Engineer: The target is 8-oxo-dGTP diphosphatase from Alphaproteobacteria.

Target sequence: MASKKQIVASALIPDSLGRIFVQKRTMTRRLFPGCWDLVGGHVDEGEDVLAALNREIEEETGWKLRTIIEELTVKPWSINGTEYEERQFIVTVDGELERPSLETAKVSEVLWVDRTNIERLKENREPGDQFIYDSVLEALDRLEKVAPR

Starting minibinder sequence: RRRRVLDPDGVLVDDDGDLLPESLSDPAVLRHFARHVLRILARRAGQEPTPDQRAALEELLRALRRRFGGDAAAVRAFIAQ

Co-folded model of the target and the binder:
């Protein structure tokens, strides 16, 4: 049986056009090499989820968490026998969206995603793995129902 | 950023949940890494591997040799699981 779930927090960061920011993992990452991913990371046991989210946003982009627009459905996933629960938040950030401070050892490319290019989120993933695609699609759907802030 | 944490199974991961380099000794991690890297390389359509793709392949081959020696049949069976 799987043991204790790990908690991950991730950010759906829209630009002024409602496109969602994603980052491509470098080829030498052990998990999901060469795949598109959200800004985010592990939440330590007992750590506040939003504090972890802000830390990851700043670390990965140099931006700062400003507001939480909405939390998406909590998404379970597993890899290699380890189970995760991913808490995902549509957020606004402070900083220059055109100039993120990327962790170049971990990220090879960035993309702003809307419905015209969302299929790219399936690139290099195993057949049927639509996790990032589904996450971004939910965010795009939610943003259409909620007035942008 | 490069914080080391333990997951509930005792496997070291960084802040993003990525397994640390010594984790390629874990057969599930090695298989996952192998499948992704080999799929990406197979889709090159005859293009030369990029430097990052070459580095990933070298890391993969090193880890496979460490685990299976030169036993190609064992490697093929392992990846097929």
């Amino acid at each position: 049986m799987a043991s204790k779930k790990q908690i991950v927090a991730s950010a759906l960061i829209p630009d002024s056009l409602g496109r969602i920011f994603v980052q491509k993992r470098t080829m030498t990452r052990r998990l999901f090499p060469g795949c598109w991913d959200l800004v985010g990371g592990h939440v330590d046991e007992g750590e506040d989820v939003l504090a972890a989210l802000n830390r990851e946003i700043e670390e990965e982009t140099g931006w700062k968490l400003r507001t939480i627009i909405e939390e998406l459905t909590v998404k379970p996933w597993s890899i290699n026998g380890t189970e995760y629960e991913e808490r995902q938040f549509i957020v606004t950030v402070d900083g220059e969206l055109e100039r993120p401070s990327l962790e170049t050892a971990k990220v090879s490319e960035v993309l702003w995603v809307d419905r015209t290019n969302i299929e790219r989120l399936k690139e290099n993933r195993e057949p049927g793995d639509q996790f990032i695609y589904d996450s971004v699609l939910e965010a795009l759907d939610r943003l259409e129902k909620v007035a942008p802030r | 950023r490069r914080r080391r944490v333990l997951d509930p199974d005792g496997v070291l991961v960084d802040d993003d949940g990525d397994l640390l380099p010594e984790s390629l000794s874990d057969p599930a991690v090695l298989r996952h890494f192998a499948r992704h890297v080999l799929r990406i390389l197979a889709r090159r359509a005859g293009q030369e591997p990029t430097p990052d793709q070459r580095a990933a392949l070298e890391e993969l081959l090193r880890a496979l040799r460490r685990r299976f020696g030169g036993d190609a049949a064992a490697v093929r069976a392992f990846i097929a699981q």

Analyst: Every structure here is computed, and every effect on binding is predicted rather than measured.

Engineer: What does Asp7→Pro + Asp14→Gly + Asp52→Tyr do to the binder?

Analyst: It ranks far worse than the starting design, which remains the baseline. Loop residue Asp7 grazes target Thr82, Asp14 grazes target His42 and Lys106, and Asp52 in helix 2 rests against target Met27. The variant has no reliable pose. Proline restricts a backbone and glycine loosens it, so the loop may change shape, but the bulky tyrosine could also be responsible.

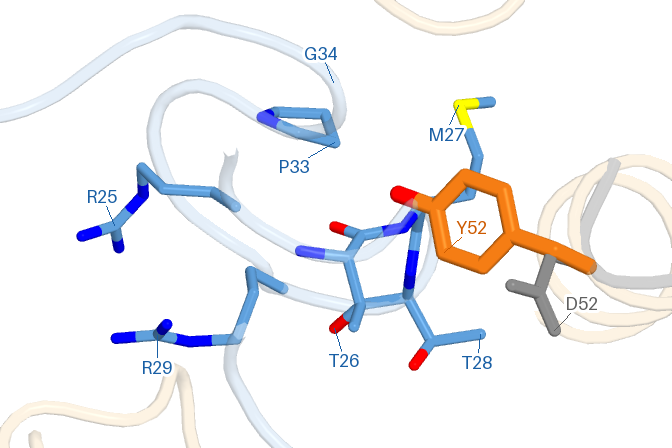
Asp52→Tyr overlaid on the baseline pose near target Thr26 and Met27, with the old side chain gray, the new one orange and target residues blue. Dashes in these pictures mark polar contacts in a single prediction; the text counts only contacts that most of the models share.

Engineer: How about Leu6→Met + Arg39→Lys?

Analyst: This pair is expected to hurt greatly. Loop residue Leu6 has no lasting target contact, while Arg39 in helix 1 forms a salt bridge with target Glu126. Lysine keeps the charge but offers fewer hydrogen bonds. With the variant's placement uncertain, the contacts don't explain so large a drop.

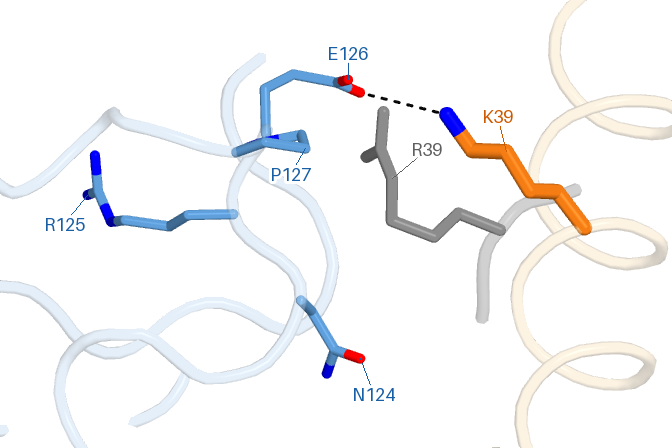
Arg39→Lys beside target Asn124, Arg125 and Glu126.

Engineer: And Leu6→Phe + His36→Pro?

Analyst: The variant ranks lower. His36 in helix 1 lies against target Pro33 and Glu126, and no dependable pose emerges after the substitutions. Proline may disturb the helix, though its effect can't be separated from the phenylalanine's.

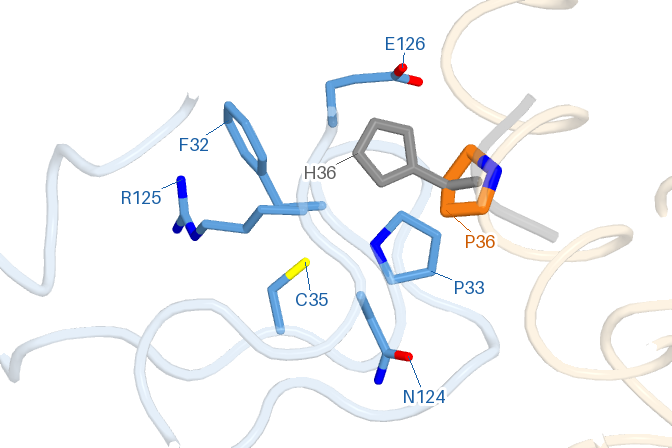
His36→Pro near target Pro33 and Glu126.

Engineer: What happens with Phe33→Tyr + Arg43→Tyr, both in helix 1?

Analyst: It is less likely to bind, by the model. Binder Phe33 nestles against target Arg29, Arg30 and Pro33, while Arg43 only brushes target Asn124. The added hydroxyl at position 33 might lack a partner, but the new pose is too uncertain to tell.

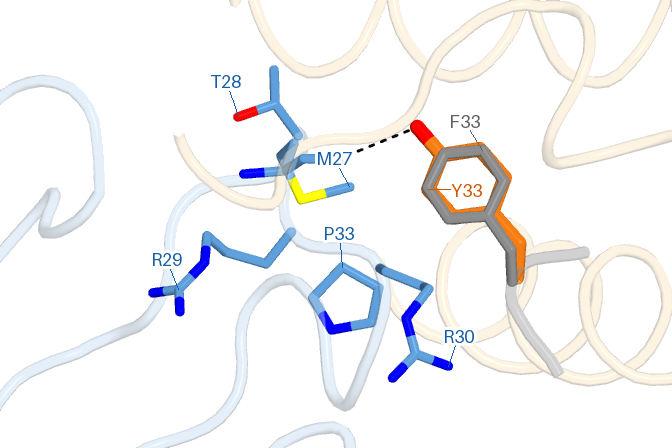
Phe33→Tyr beside target Arg29, Arg30 and Pro33.

Engineer: What about Asp18→Lys + Leu20→Pro in the loop?

Analyst: It ranks better and becomes the baseline. The pose shifts: where Asp18 pairs with target Arg25 and Arg29, Lys18 forms a salt bridge with target Asp37. It also lies along target Val8, Gly40 and Gly41 and hydrogen-bonds to the backbone of Leu38. Pro20 meets target Tyr84, where leucine has no steady partner.

Binder Asp16 gains a salt bridge with target Arg25 and escapes the like charges of target Glu56, Glu60 and Glu103. Better charge matching across the loop plausibly explains the gain, though neither substitution is isolated.

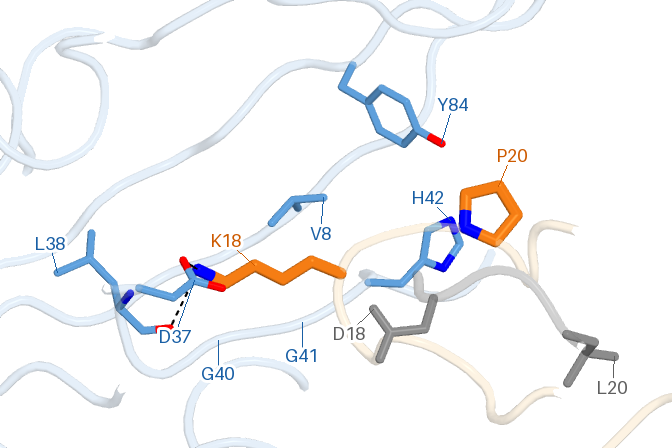
Asp18→Lys + Leu20→Pro near target Val8, Asp37 and Tyr84, with the old binder overlaid on the new pose.

Engineer: How does Leu19→Tyr + His36→Asn compare?

Analyst: It ranks far lower. In the baseline, loop residue Leu19 sits among target Leu31, Trp77 and Tyr84, and binder His36 touches target Pro33 and Glu126. Enlarging one side chain while shrinking the other may upset the fit, but there is no trustworthy pose to show it.

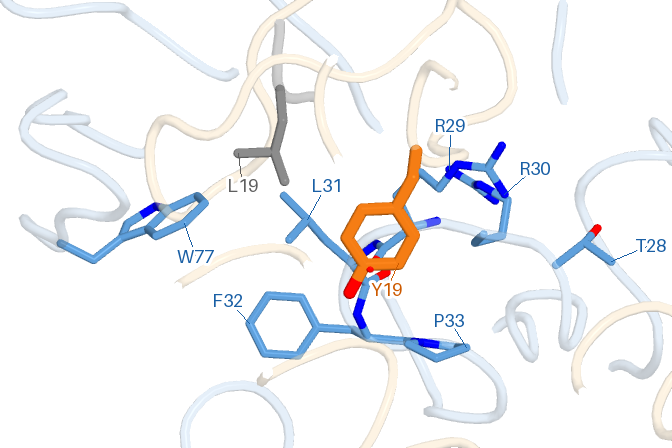
Leu19→Tyr overlaid on the baseline pose near target Leu31, Phe32 and Trp77.

Engineer: And Arg2→Glu + Lys18→Asn?

Analyst: These loop substitutions are expected to hurt. Glu2 removes a positive charge near target Lys106, but Asn18 trades the bridge to target Asp37 for hydrogen bonds with target Thr26, Thr28 and the backbones of Arg29 and Ala105. Binder Asp16 also loses its salt bridges. The new neutral contacts apparently don't replace the charge pairs.

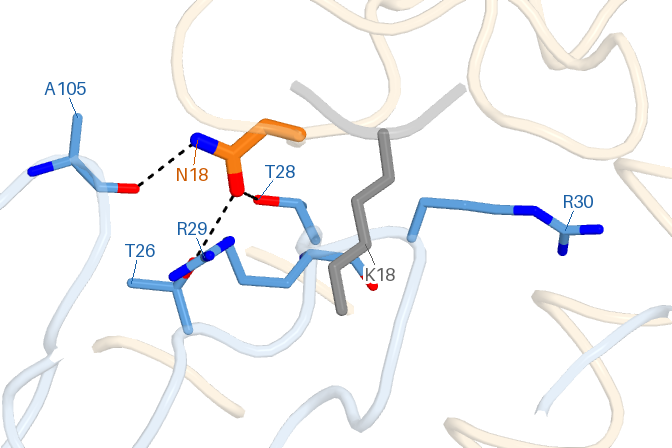
Lys18→Asn near target Thr26, Thr28 and Ala105, with the old binder overlaid on the new pose.

Engineer: What comes of Arg39→Glu + Asp52→Thr?

Analyst: By the model, it is far less likely to bind. Binder Arg39 lies against target Glu126, and binder Asp52 hydrogen-bonds to the backbone of target Met27. The variant can't be placed reliably. Glutamate could repel Glu126, and threonine could lose that hydrogen bond.

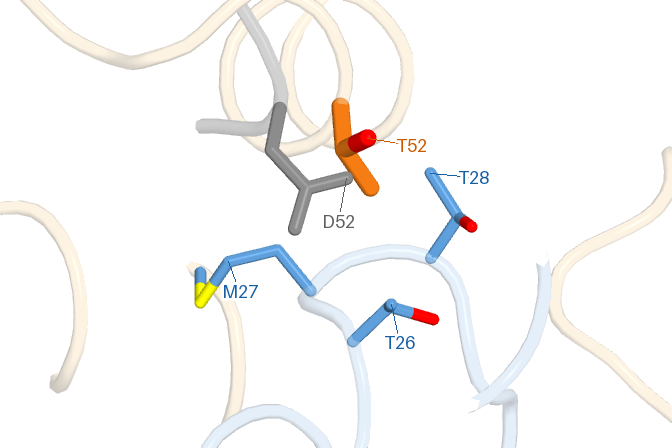
Asp52→Thr overlaid on the baseline pose beside target Thr26, Met27 and Thr28.

Engineer: How does Asp16→Met + His32→Ala + Ile40→Leu fare?

Analyst: It ranks much worse, with no settled pose. Methionine cannot keep Asp16's salt bridges to target Arg25 and Arg29. In helix 1, alanine removes the ring that touches target Leu31 and Phe32, while leucine reshapes the side chain facing target Met27 and Asn124. Any of these could contribute.

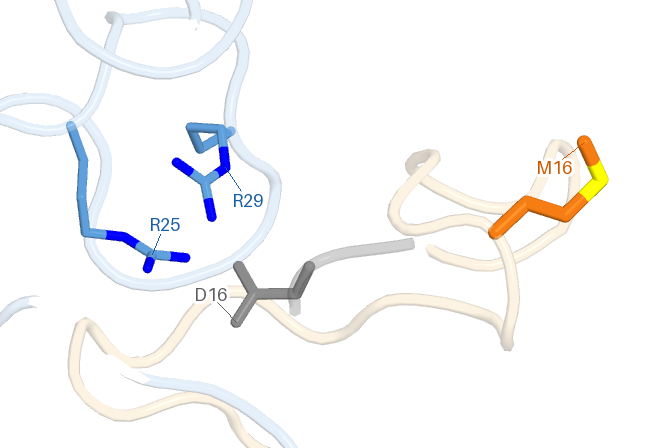
Asp16→Met overlaid on the baseline pose beside target Arg25 and Arg29.

Engineer: What about Gly17→Asp + His36→Arg?

Analyst: This ranks far lower. Arg36 keeps histidine's neighbors and adds a salt bridge to target Glu126 and a hydrogen bond to the backbone of Asn124. Binder Asp17 pairs with target Arg29 but loses glycine's backbone hydrogen bond to target His42. Binder Asp16 also loses its backbone bond to target Arg29, and Lys18 leaves target Val8. Disturbing the loop may cost more than the added bridges provide.

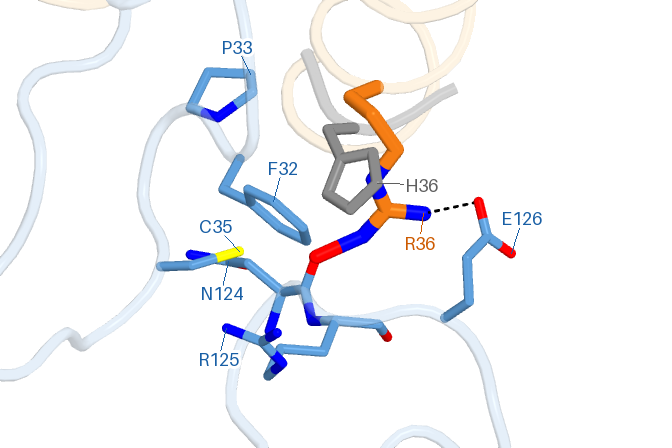
His36→Arg near target Pro33, Asn124 and Glu126.

Engineer: And Asp16→Gln + Phe33→Asp?

Analyst: Together they are expected to hurt badly. Glutamine removes the charge facing target Arg25 and Arg29, and aspartate removes the ring lying across target Thr28, Arg29, Arg30 and Pro33. Both losses are plausible causes, though the variant's pose is unresolved.

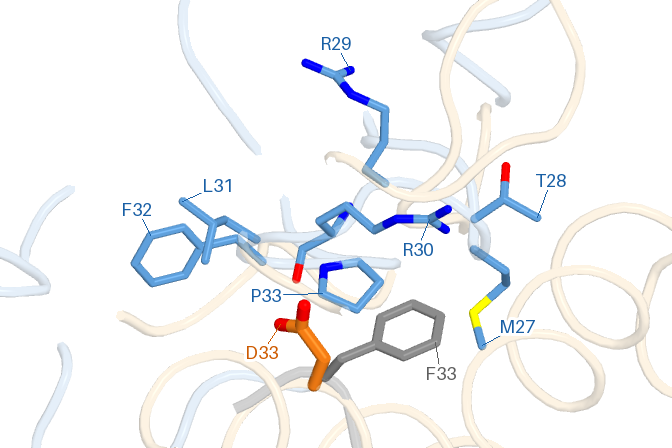
Phe33→Asp overlaid on the baseline pose near target Arg29, Arg30 and Pro33.

Engineer: What does Leu19→Tyr + His36→Asn + Ala73→Glu give?

Analyst: It ranks far worse, as the first two substitutions do without the third, and again lacks a reliable pose. Ala73 in helix 3 has no steady target contact, and glutamate there doesn't rescue the pair.

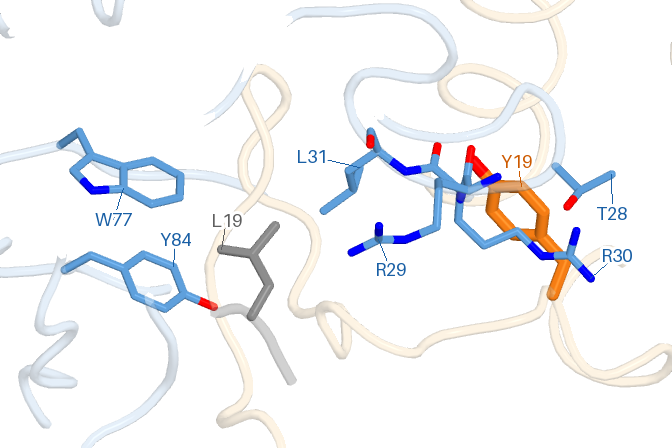
Leu19→Tyr overlaid on the baseline pose near target Leu31, Trp77 and Tyr84.

Engineer: How about Leu19→Tyr + Glu22→Leu?

Analyst: This variant is more likely to bind, by the model, and becomes the baseline. Tyr19 keeps the contacts with target Leu31, Trp77 and Tyr84 and adds Phe32. Loop residue Leu22 touches target Arg30 as well as Leu31, which glutamate already reaches. Binder Leu12 and Asp14 gain hydrogen bonds to target Arg30, and Asp14 pairs with target Arg29. The two substitutions may cover this largely nonpolar patch more fully.

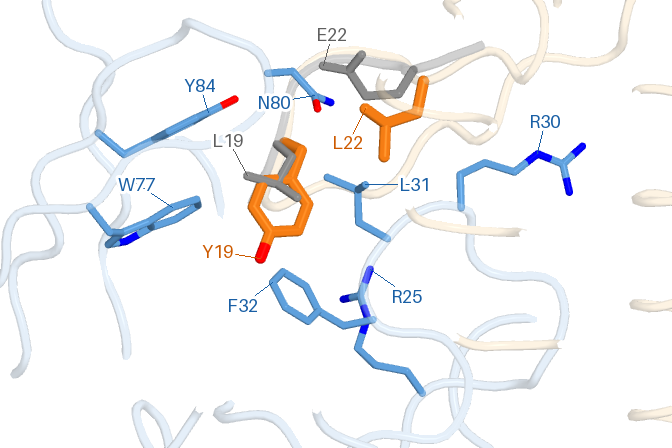
Leu19→Tyr + Glu22→Leu among target Arg30, Leu31, Phe32, Trp77 and Tyr84.

Engineer: And Gly17→Ser + Phe33→Trp + His36→Asn?

Analyst: It ranks higher, and all three carry forward. Ser17 preserves the backbone bond to target His42 and adds hydrogen bonds to target Glu60 and the Gly40 backbone. Trp33 still covers target Thr28, Arg30 and Pro33, and now hydrogen-bonds to the backbones of Met27 and Arg29. Binder Asn36 keeps target Pro33 but loses Glu126.

The added hydrogen bonds may outweigh that and the contacts lost at binder Asp16, Ala28 and His32. Tyr19 and Asn36 now coexist, so their earlier low ranking seems to depend on context.

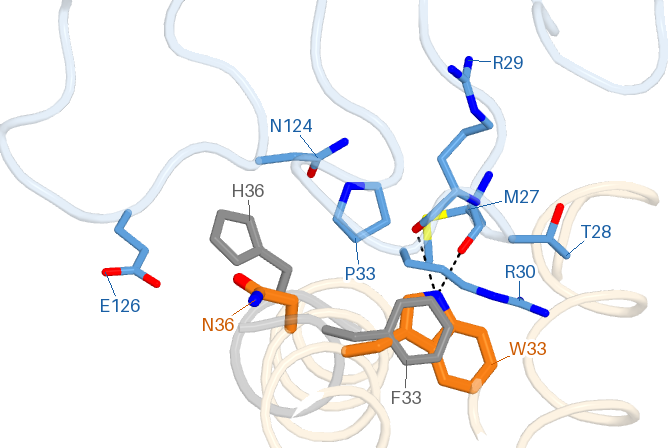
Phe33→Trp + His36→Asn near target Met27, Arg29, Pro33 and Glu126.

Engineer: What happens with Asp15→Tyr + Lys18→Phe?

Analyst: It ranks far lower and has no clear placement. The backbone of loop residue Asp15 hydrogen-bonds to target Lys106, and binder Lys18 pairs with target Asp37. Phenylalanine can't supply that charge, and two new rings may crowd the loop.

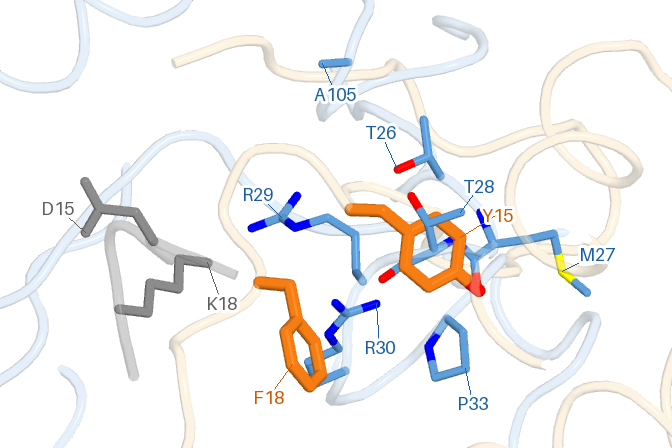
Asp15→Tyr + Lys18→Phe overlaid on the baseline pose, with target Thr26, Arg29 and Ala105.

Engineer: What about Leu22→Phe + Ile40→Leu?

Analyst: The pair is expected to hurt greatly. Binder Leu22 fits against target Arg30 and Leu31, and binder Ile40 against target Met27 and Asn124. Both positions stay nonpolar, which suggests shape matters, but without a dependable pose the cause remains open.

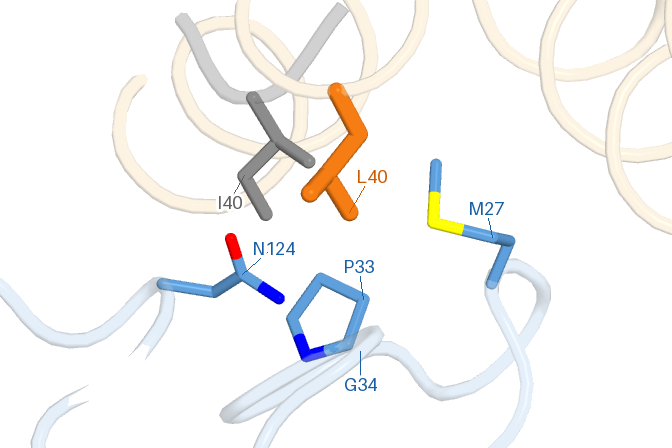
Ile40→Leu beside target Met27 and Asn124.

Engineer: Which design is best overall?

Analyst: The one carrying Gly17→Ser + Asp18→Lys + Leu19→Tyr + Leu20→Pro + Glu22→Leu + Phe33→Trp + His36→Asn. It ranks far better than the start, and its interface is predicted with confidence.

Final sequence: RRRRVLDPDGVLVDDDSKYPPLSLSDPAVLRHWARNVLRILARRAGQEPTPDQRAALEELLRALRRRFGGDAAAVRAFIAQ

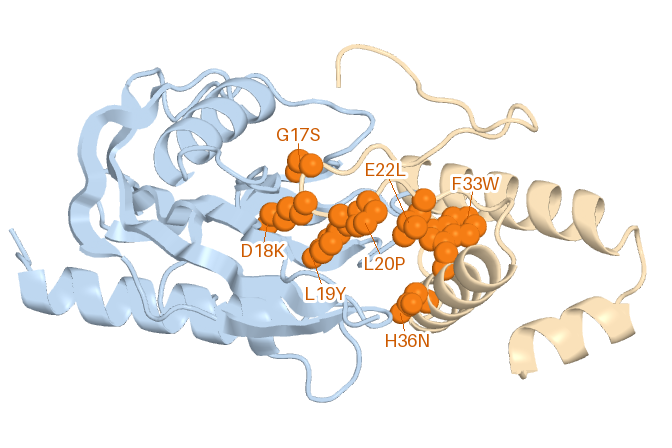
The final complex, with the target pale blue, the binder pale orange and side chains that differ from the start as orange spheres.

Engineer: What does this target want from a binder?

Analyst: The predictions favor a loop with precisely placed charges: acids at binder positions 14 and 16 facing the target's Arg25 and Arg29 patch, and lysine at 18 reaching target Asp37. They favor a small hydrogen-bonding residue at 17 that keeps the backbone bond to target His42, with tyrosine at 19 and leucine at 22 around target Leu31. In the helices, the favored design sets tryptophan at 33 against target Arg30 and Pro33, Ile40 and Asp52 against target Met27, and Arg39 beside target Glu126.

They disfavor variants that neutralize positions 16 or 18, put acids at 17, 33 or 39, place proline in helix 1, or swap Ile40 for leucine. Because the substitutions come in groups, each preference is an inference that may depend on the surrounding residues.